Side-chain substitutions in a minibinder against a clostridial recombinase zinc beta ribbon protein

The site posed a problem of mixed chemistry: nonpolar side chains lay among glutamates and polar loop residues, so a binder had to cover an oily surface while accommodating the charges around it. The target was a recombinase zinc beta ribbon domain-containing protein from Clostridium, possibly a single domain of it, and the binder was a 94-residue minibinder. All structures and binding outcomes were computed, and none was measured.

Target sequence: MNYNYLFTKLIKCYCGGNYRGKLERKVPSYICSKYSNYGSCTRRKVKEDLLLYYVERFCREQGITFEKNIYFIHEIVDIITVNEEGKTTIKYKNGEEQKIS

Starting design: DVLKVIEDFLKDKGGEKIRRKARRIVSSFLRVLSGGSASESIGDDVSAEKIRKMSPNALAFLITSQLRKEGVITKEEAKEIVQKIKEALAELKS

A model of the two together, with the target as the first chain:
Amino acid sequence: MNYNYLFTKLIKCYCGGNYRGKLERKVPSYICSKYSNYGSCTRRKVKEDLLLYYVERFCREQGITFEKNIYFIHEIVDIITVNEEGKTTIKYKNGEEQKIS
Amino acid sequence: DVLKVIEDFLKDKGGEKIRRKARRIVSSFLRVLSGGSASESIGDDVSAEKIRKMSPNALAFLITSQLRKEGVITKEEAKEIVQKIKEALAELKS
């Protein structure tokens, strides 16, 4: 595997599917596996850089240092959800939530 | 010393029951870092092996999160002390 997806297995779709990592023009992003495999869900893309921006901001607000690696991210992020309207929410392990577009 | 950080922080803020609970929670994490067994005071989602591998940064977040969950500190208090806990953990693990 040439790219290590930082948010692997953390992003869940309203449809019950998981988001999987995908490189588009060398830009890492995530799409619903049910759309990707079957076309049965909407094609909504979540860019990794957008998620990183908000996680880094969360860390700053909590007074902790952001570490850009899969282990740190998986230790502080509980789950990321994308609802039917395409709104993405990051839920952290301390119970706080961050709504991004 | 991680225990000193939390005890100094709480000496003017909480009663003996709160300080005792804080000491129990923090000591459980420190016991695991010293090779001891995990206890329920650490929380349901974290194994002893995982704790030993965590960076001081992530571990400080986990400890303050557990202290919040148990009613020992508020969200604002967690923000105030997390850096000092991180620094104490970094010294311990160096």
């Amino acid at each position: 595997m040439n790219y290590n997806y930082l948010f692997t297995k953390l992003i869940k779709c309203y449809c019950g599917g998981n988001y999987r990592g995908k490189l588009e023009r060398k830009v890492p992003s995530y799409i619903c596996s049910k759309y990707s495999n079957y076309g049965s869900c909407t094609r909504r893309k979540v860019k990794e850089d957008l998620l990183l921006y908000y996680v880094e901001r969360f860390c700053r607000e909590q007074g902790i240092t952001f570490e850009k690696n899969i282990y740190f991210i998986h230790e502080i992020v509980d789950i990321i959800t994308v609802n039917e309207e395409g709104k993405t929410t990051i839920k952290y392990k301390n119970g706080e939530e961050q709504k991004i577009s | 010393d991680v225990l000193k950080v939390i005890e100094d922080f709480l000496k003017d803020k909480g009663g003996e029951k709160i300080r005792r609970k804080a000491r129990r929670i923090v000591s459980s994490f420190l016991r695991v870092l010293s090779g001891g067994s995990a206890s329920e005071s650490i929380g349901d989602d974290v194994s002893a092996e995982k704790i030993r591998k965590m960076s001081p940064n992530a571990l400080a977040f986990l400890i303050t999160s557990q202290l919040r969950k148990e009613g020992v500190i508020t969200k604002e208090e967690a923000k105030e002390i997390v850096q000092k806990i991180k620094e104490a953990l970094a010294e311990l693990k160096s």

In the starting model, the binder's fourth helix lay across target F58, I64, F72, I76 and N94. Its third helix and the following loop reached target E75 and E67, while its fifth helix met target E96 and the loop from G63 to T65. Each step was compared with the working design, the best found up to that point. Substitutions always refer to the binder.

Step 1. The K17E substitution was predicted to be neutral with respect to affinity. Position 17, in the second helix, had no persistent contact with the target as either lysine or glutamate, which probably explains why a charge reversal was tolerated. It was not kept.

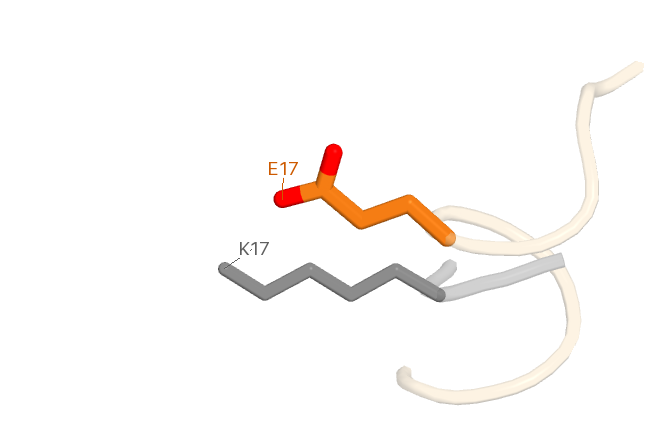
K17E, with no target residue near enough to draw; close-ups show the old side chain in gray, the new one in orange and target residues in blue. Dashes in these pictures mark polar contacts in a single prediction; the discussion ignores those that don't recur across predictions.

Step 2. The M54N+K79I variant's modelled grip was no tighter or looser than before. Asparagine at loop position 54 rested against target E75, as methionine had. In the fifth helix, K79 had grazed target E61 and Q62, and isoleucine settled against Q62. Binder L62 also reached target E75, while binder D45 approached the like-charged target D78. These changes brought no net benefit, and neither substitution was kept.

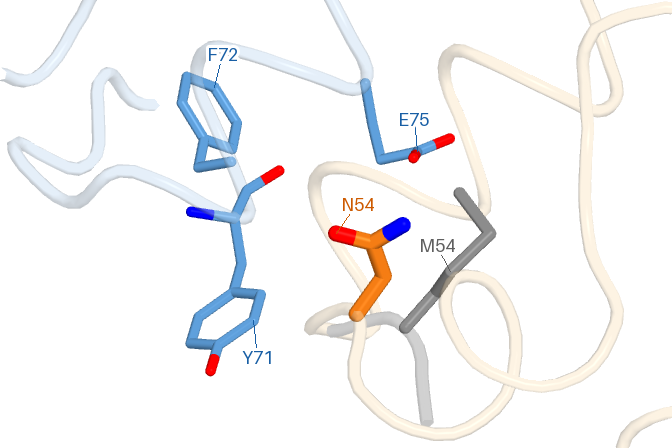
M54N with target Y71, F72 and E75.

Step 3. For K50Y, binding was expected to be weaker than the working design's. Tyrosine lay against target E75 from the third helix, just as lysine had, but the loss of a positive charge beside this glutamate was a plausible cost. Lysine stayed.

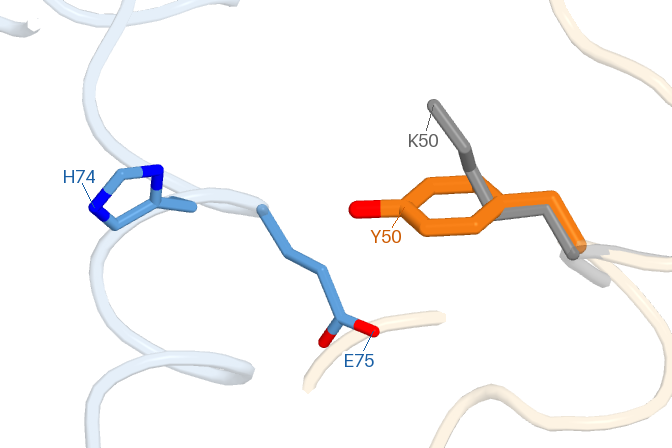
K50Y with target H74 and E75.

Step 4. Introducing K75F was predicted to lower binding sharply. Binder K75, in the fifth helix, had leaned on target E96 and formed a salt bridge with it. The variant could not be placed reliably, so its contacts were unknown, but a bulky, uncharged ring presumably suited this acidic spot poorly. It was discarded.

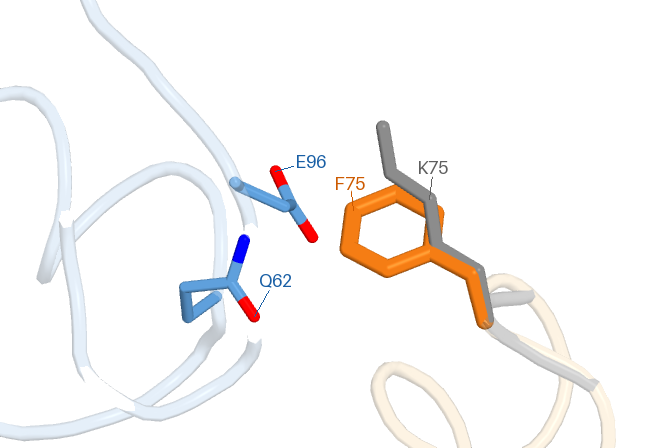
K75F laid onto the earlier design's pose, with target Q62 and E96.

Step 5. For Q83S, the model expected binding to hold. Glutamine in the fifth helix had only brushed target G63, so little appeared to be lost when the shorter serine made no lasting contact. Elsewhere, binder K50 drew near the like-charged target K93. The working design was unchanged.

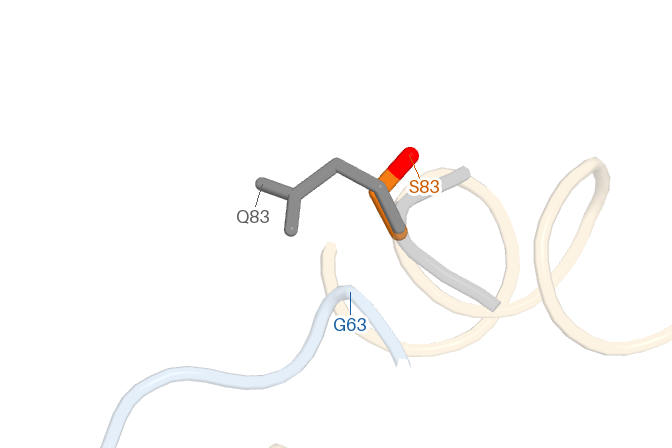
Q83S with target G63.

Step 6. The S65D variant was predicted to bind much worse. The small, neutral serine in the fourth helix had sat against target N94, and with aspartate no dependable binding arrangement emerged. A carboxylate there may have been costly to shield from water, or repelled by nearby target E96. Serine was retained.

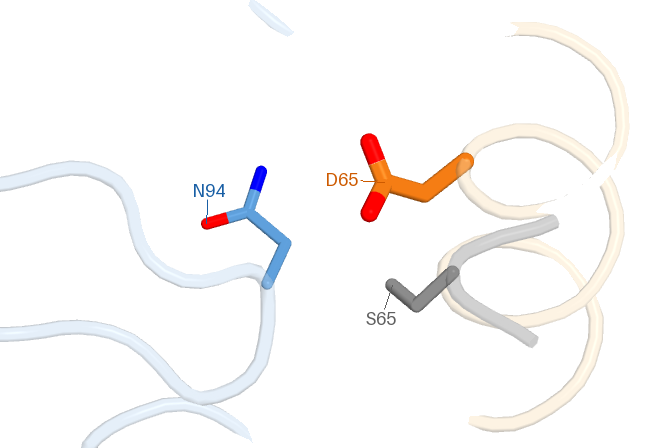
S65D with target N94.

Step 7. The L62V substitution enhanced predicted affinity. Neither leucine nor valine at this fourth-helix position touched the target consistently, so the contacts did not explain the gain. L62V entered the working design.

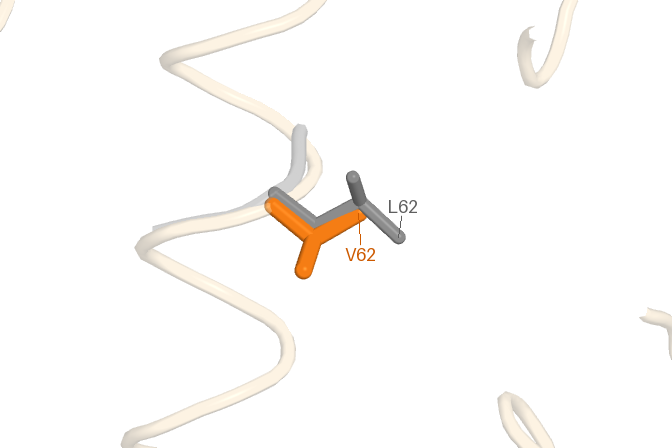
L62V, with no target residue near enough to draw.

Step 8. The R68Q variant's computed grip was about as tight as before. In the fourth helix, arginine's salt bridge to target E96 gave way to a hydrogen bond from glutamine to the backbone of target N94, and binder V82 lost touch with target G63. The new bond may have made up for the lost ion pair. Arginine stayed.

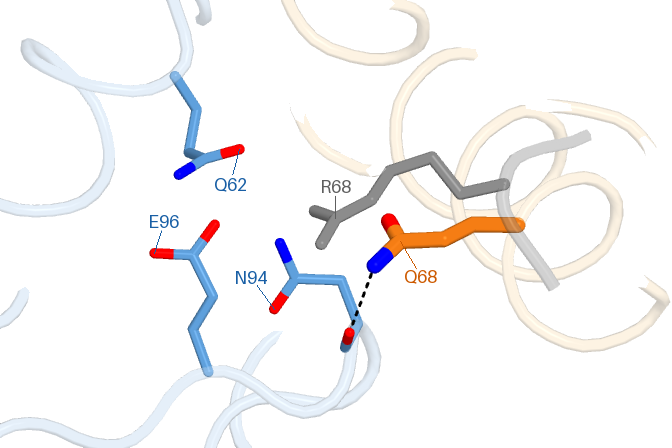
R68Q with target Q62, N94 and E96.

Step 9. For V82N, binding was expected to be far weaker than the working design's. Valine in the fifth helix had covered target G63 and I64. Asparagine still met I64 and hydrogen-bonded to the backbone of target Q62, while binder K79 pressed against target E61 and Q62. The added contacts evidently did not compensate, suggesting that this spot favored a nonpolar side chain. V82N was dropped.

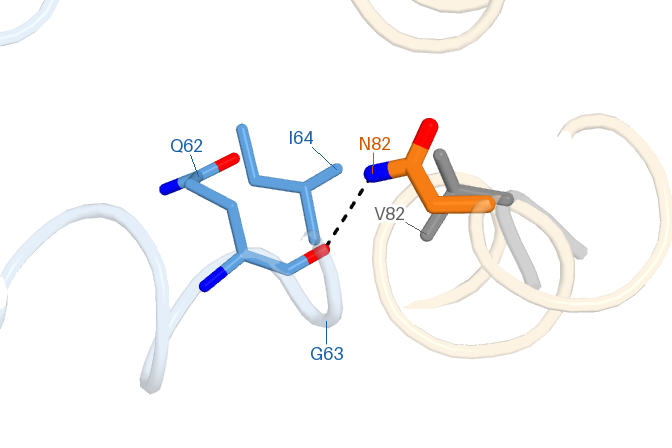
V82N with target Q62, G63 and I64.

Step 10. Introducing K50R was predicted to raise binding. Lysine by then made only glancing contact with target E75, whereas arginine formed a salt bridge with it. The longer reach and broad guanidinium group probably secured this pairing, outweighing the proximity of positively charged target K93. K50R was carried forward.

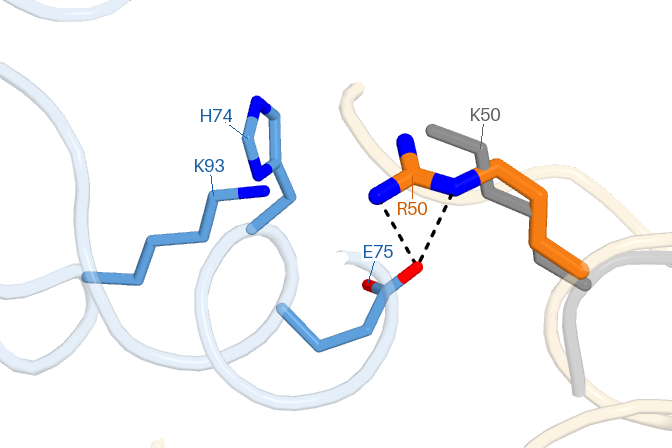
K50R with target H74, E75 and K93.

Step 11. For A58M+K69Q, the model expected binding to fall. Both positions lay in the fourth helix. Alanine had rested on target F72, and methionine spread over Y71, F72 and E75. Glutamine lost the faint contact between binder K69 and target K93, and binder V82 came away from target I64. Methionine may have wedged the surfaces apart, but the two effects could not be separated. Neither substitution was kept.

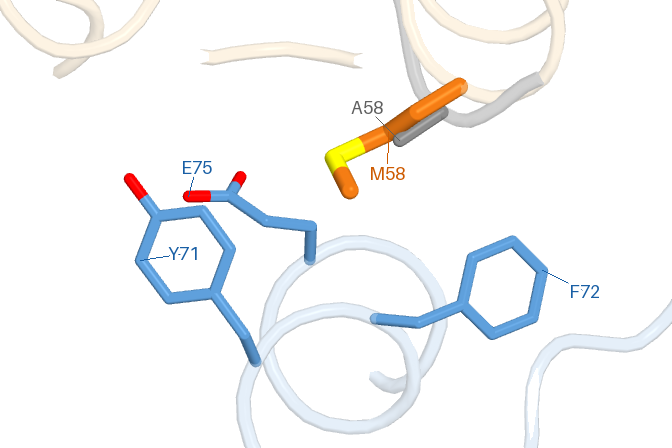
A58M with target Y71, F72 and E75.

Step 12. The F61L+K79Y variant was predicted to bind far worse. In the fourth helix, leucine kept phenylalanine's contacts with target F58, I64, I76 and N94 and added Q62. Tyrosine lay along target E61, Q62 and G63, where lysine had only skimmed the first two.

The binder also shifted as a whole. Its R50 switched from target E75 to D78, its M54 left E75, and its S55 lost the hydrogen bond to target E67, while its S55 and N57 took up contacts with E75. Either the smaller leucine or the bulkier tyrosine could have unseated it, and the pair was rejected.

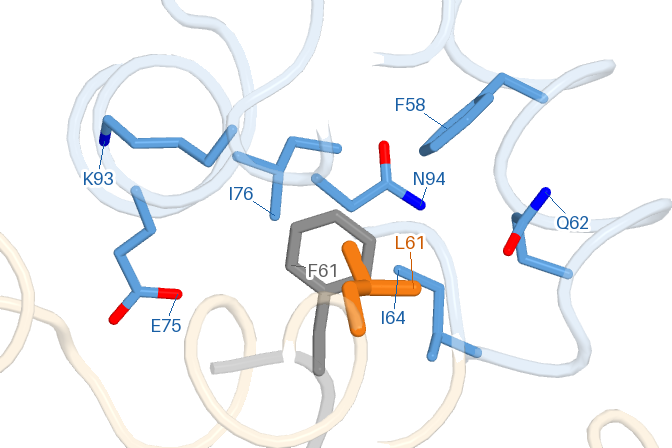
F61L with target F58, Q62, I64, E75, I76, K93 and N94.

Step 13. The F61E substitution greatly reduced predicted affinity. Phenylalanine had occupied the largely hydrophobic patch formed by target F58, I64, I76 and N94, and the glutamate variant had no trustworthy placement. Exchanging the ring for a charge probably removed a central nonpolar anchor. F61 stayed.

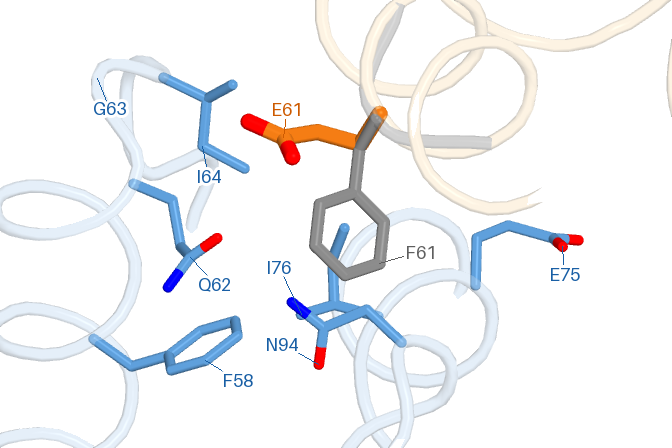
F61E laid onto the earlier design's pose, with target residues including F58, I64, I76 and N94.

Step 14. The K86A variant's modelled grip was tighter than before. Lysine in the fifth helix, initially hydrogen-bonded to target T65, by then scarcely reached it, and alanine made no stable contact. Binder N57 also lost its hydrogen bond to the T65 backbone. These losses did not account for the improvement, but K86A joined the working design.

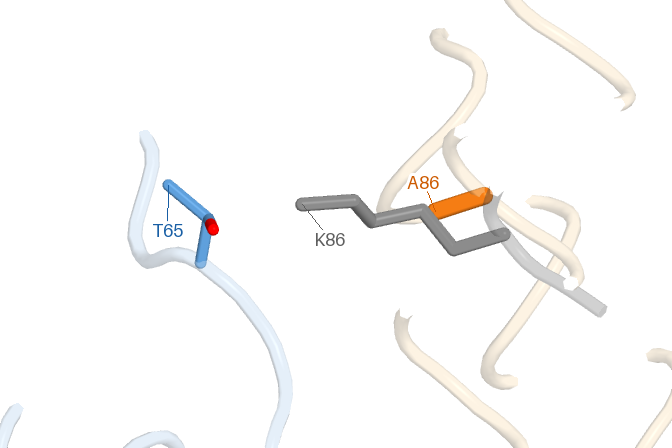
K86A with target T65.

Step 15. For R50M, binding was expected to be much weaker than the working design's. Methionine gave up the salt bridge to target E75 and only grazed target K93, although binder A58 gained contact with E75. Together with the tyrosine result, this pointed to a preference for positive charge at position 50. Arginine was retained.

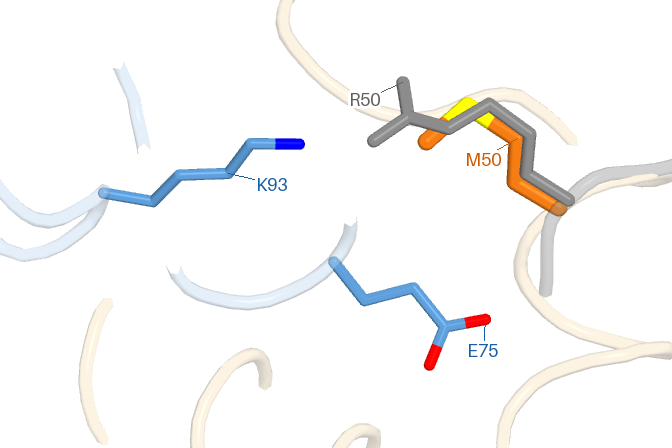
R50M with target E75 and K93.

Step 16. Introducing K79R+V82I was predicted to raise binding. Lysine at position 79 had lain against target Q62, whereas arginine formed a salt bridge with target E96, and binder K75 lost its own bridge to that glutamate. Isoleucine kept valine's contacts with target G63 and I64 while adding nonpolar bulk. Better charge pairing, a fuller fit or both may have contributed, and the two were carried forward together.

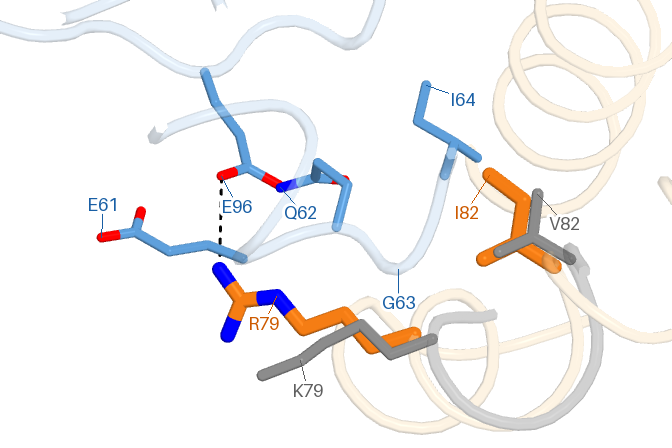
K79R+V82I with target E61, Q62, G63, I64 and E96.

Step 17. For A58R, the model expected binding to fall steeply. Alanine had fitted against target F72, and the arginine variant could not be positioned with confidence. As with the methionine-containing variant, the result suggested little room for a long side chain, even a positive one near target E75. Alanine stayed.

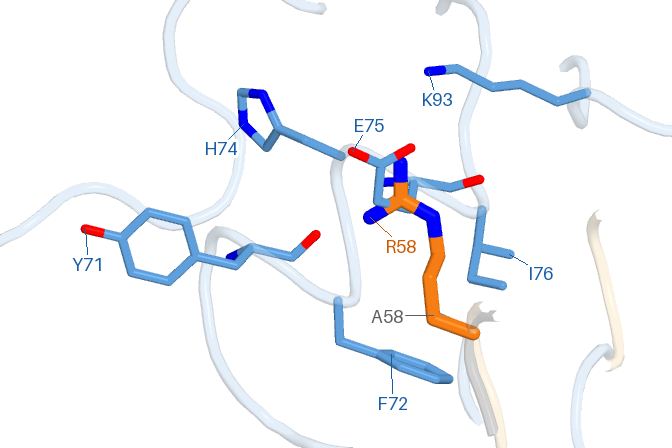
A58R laid onto the earlier design's pose, with target residues including Y71, F72 and E75.

Step 18. The A90E variant was predicted to bind about equally well. Neither residue at this fifth-helix position engaged the target persistently, so the added charge probably remained in solvent. It was not kept.

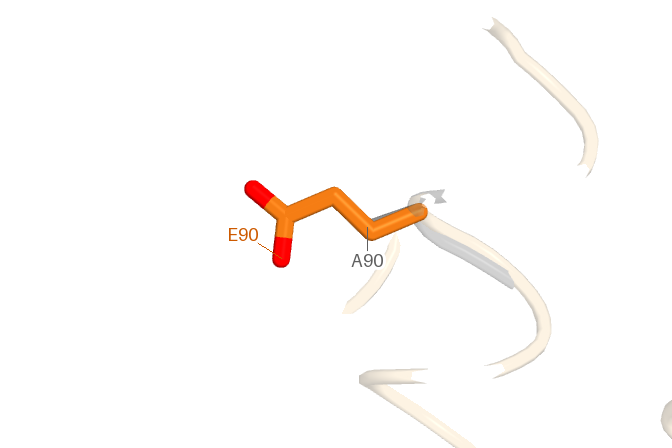
A90E, with no target residue near enough to draw.

The best design overall carried K50R+L62V+K79R+V82I+K86A. Its interface was modelled with confidence, and its predicted binding was far better than the starting design's.

Final design: DVLKVIEDFLKDKGGEKIRRKARRIVSSFLRVLSGGSASESIGDDVSAERIRKMSPNALAFVITSQLRKEGVITKEEAREIIQKIAEALAELKS

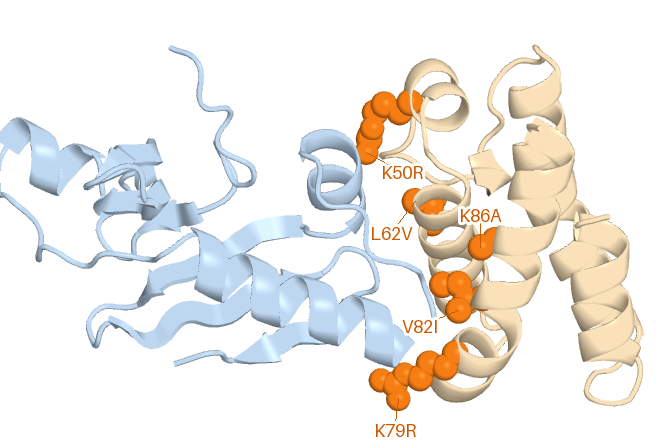
The final complex, with the target in pale blue, the binder in pale orange and side chains that differ from the start as orange spheres.

The predictions favored a closely fitted nonpolar center: binder F61 over target F58, I64 and I76, a branched hydrophobic residue at binder position 82 against target G63 and I64, and a small alanine at position 58 against target F72. Target N94 was suited by a small, neutral serine at binder position 65. Binder S55 and N57 hydrogen-bonded to target E67 in the final model, though neither was varied.

Around that center, the predictions favored positive side chains facing glutamates: binder R50 at target E75, and binder R68, K75 and R79 around target E96, where glutamine was also tolerated at position 68. They disfavored acidic residues at binder positions 61 and 65, a polar amide at 82, long side chains at 58, uncharged replacements at 50 and an aromatic ring at 75. Additional contacts alone did not ensure stronger predicted binding, and the favored V62 and A86 helped without any steady contact with the target.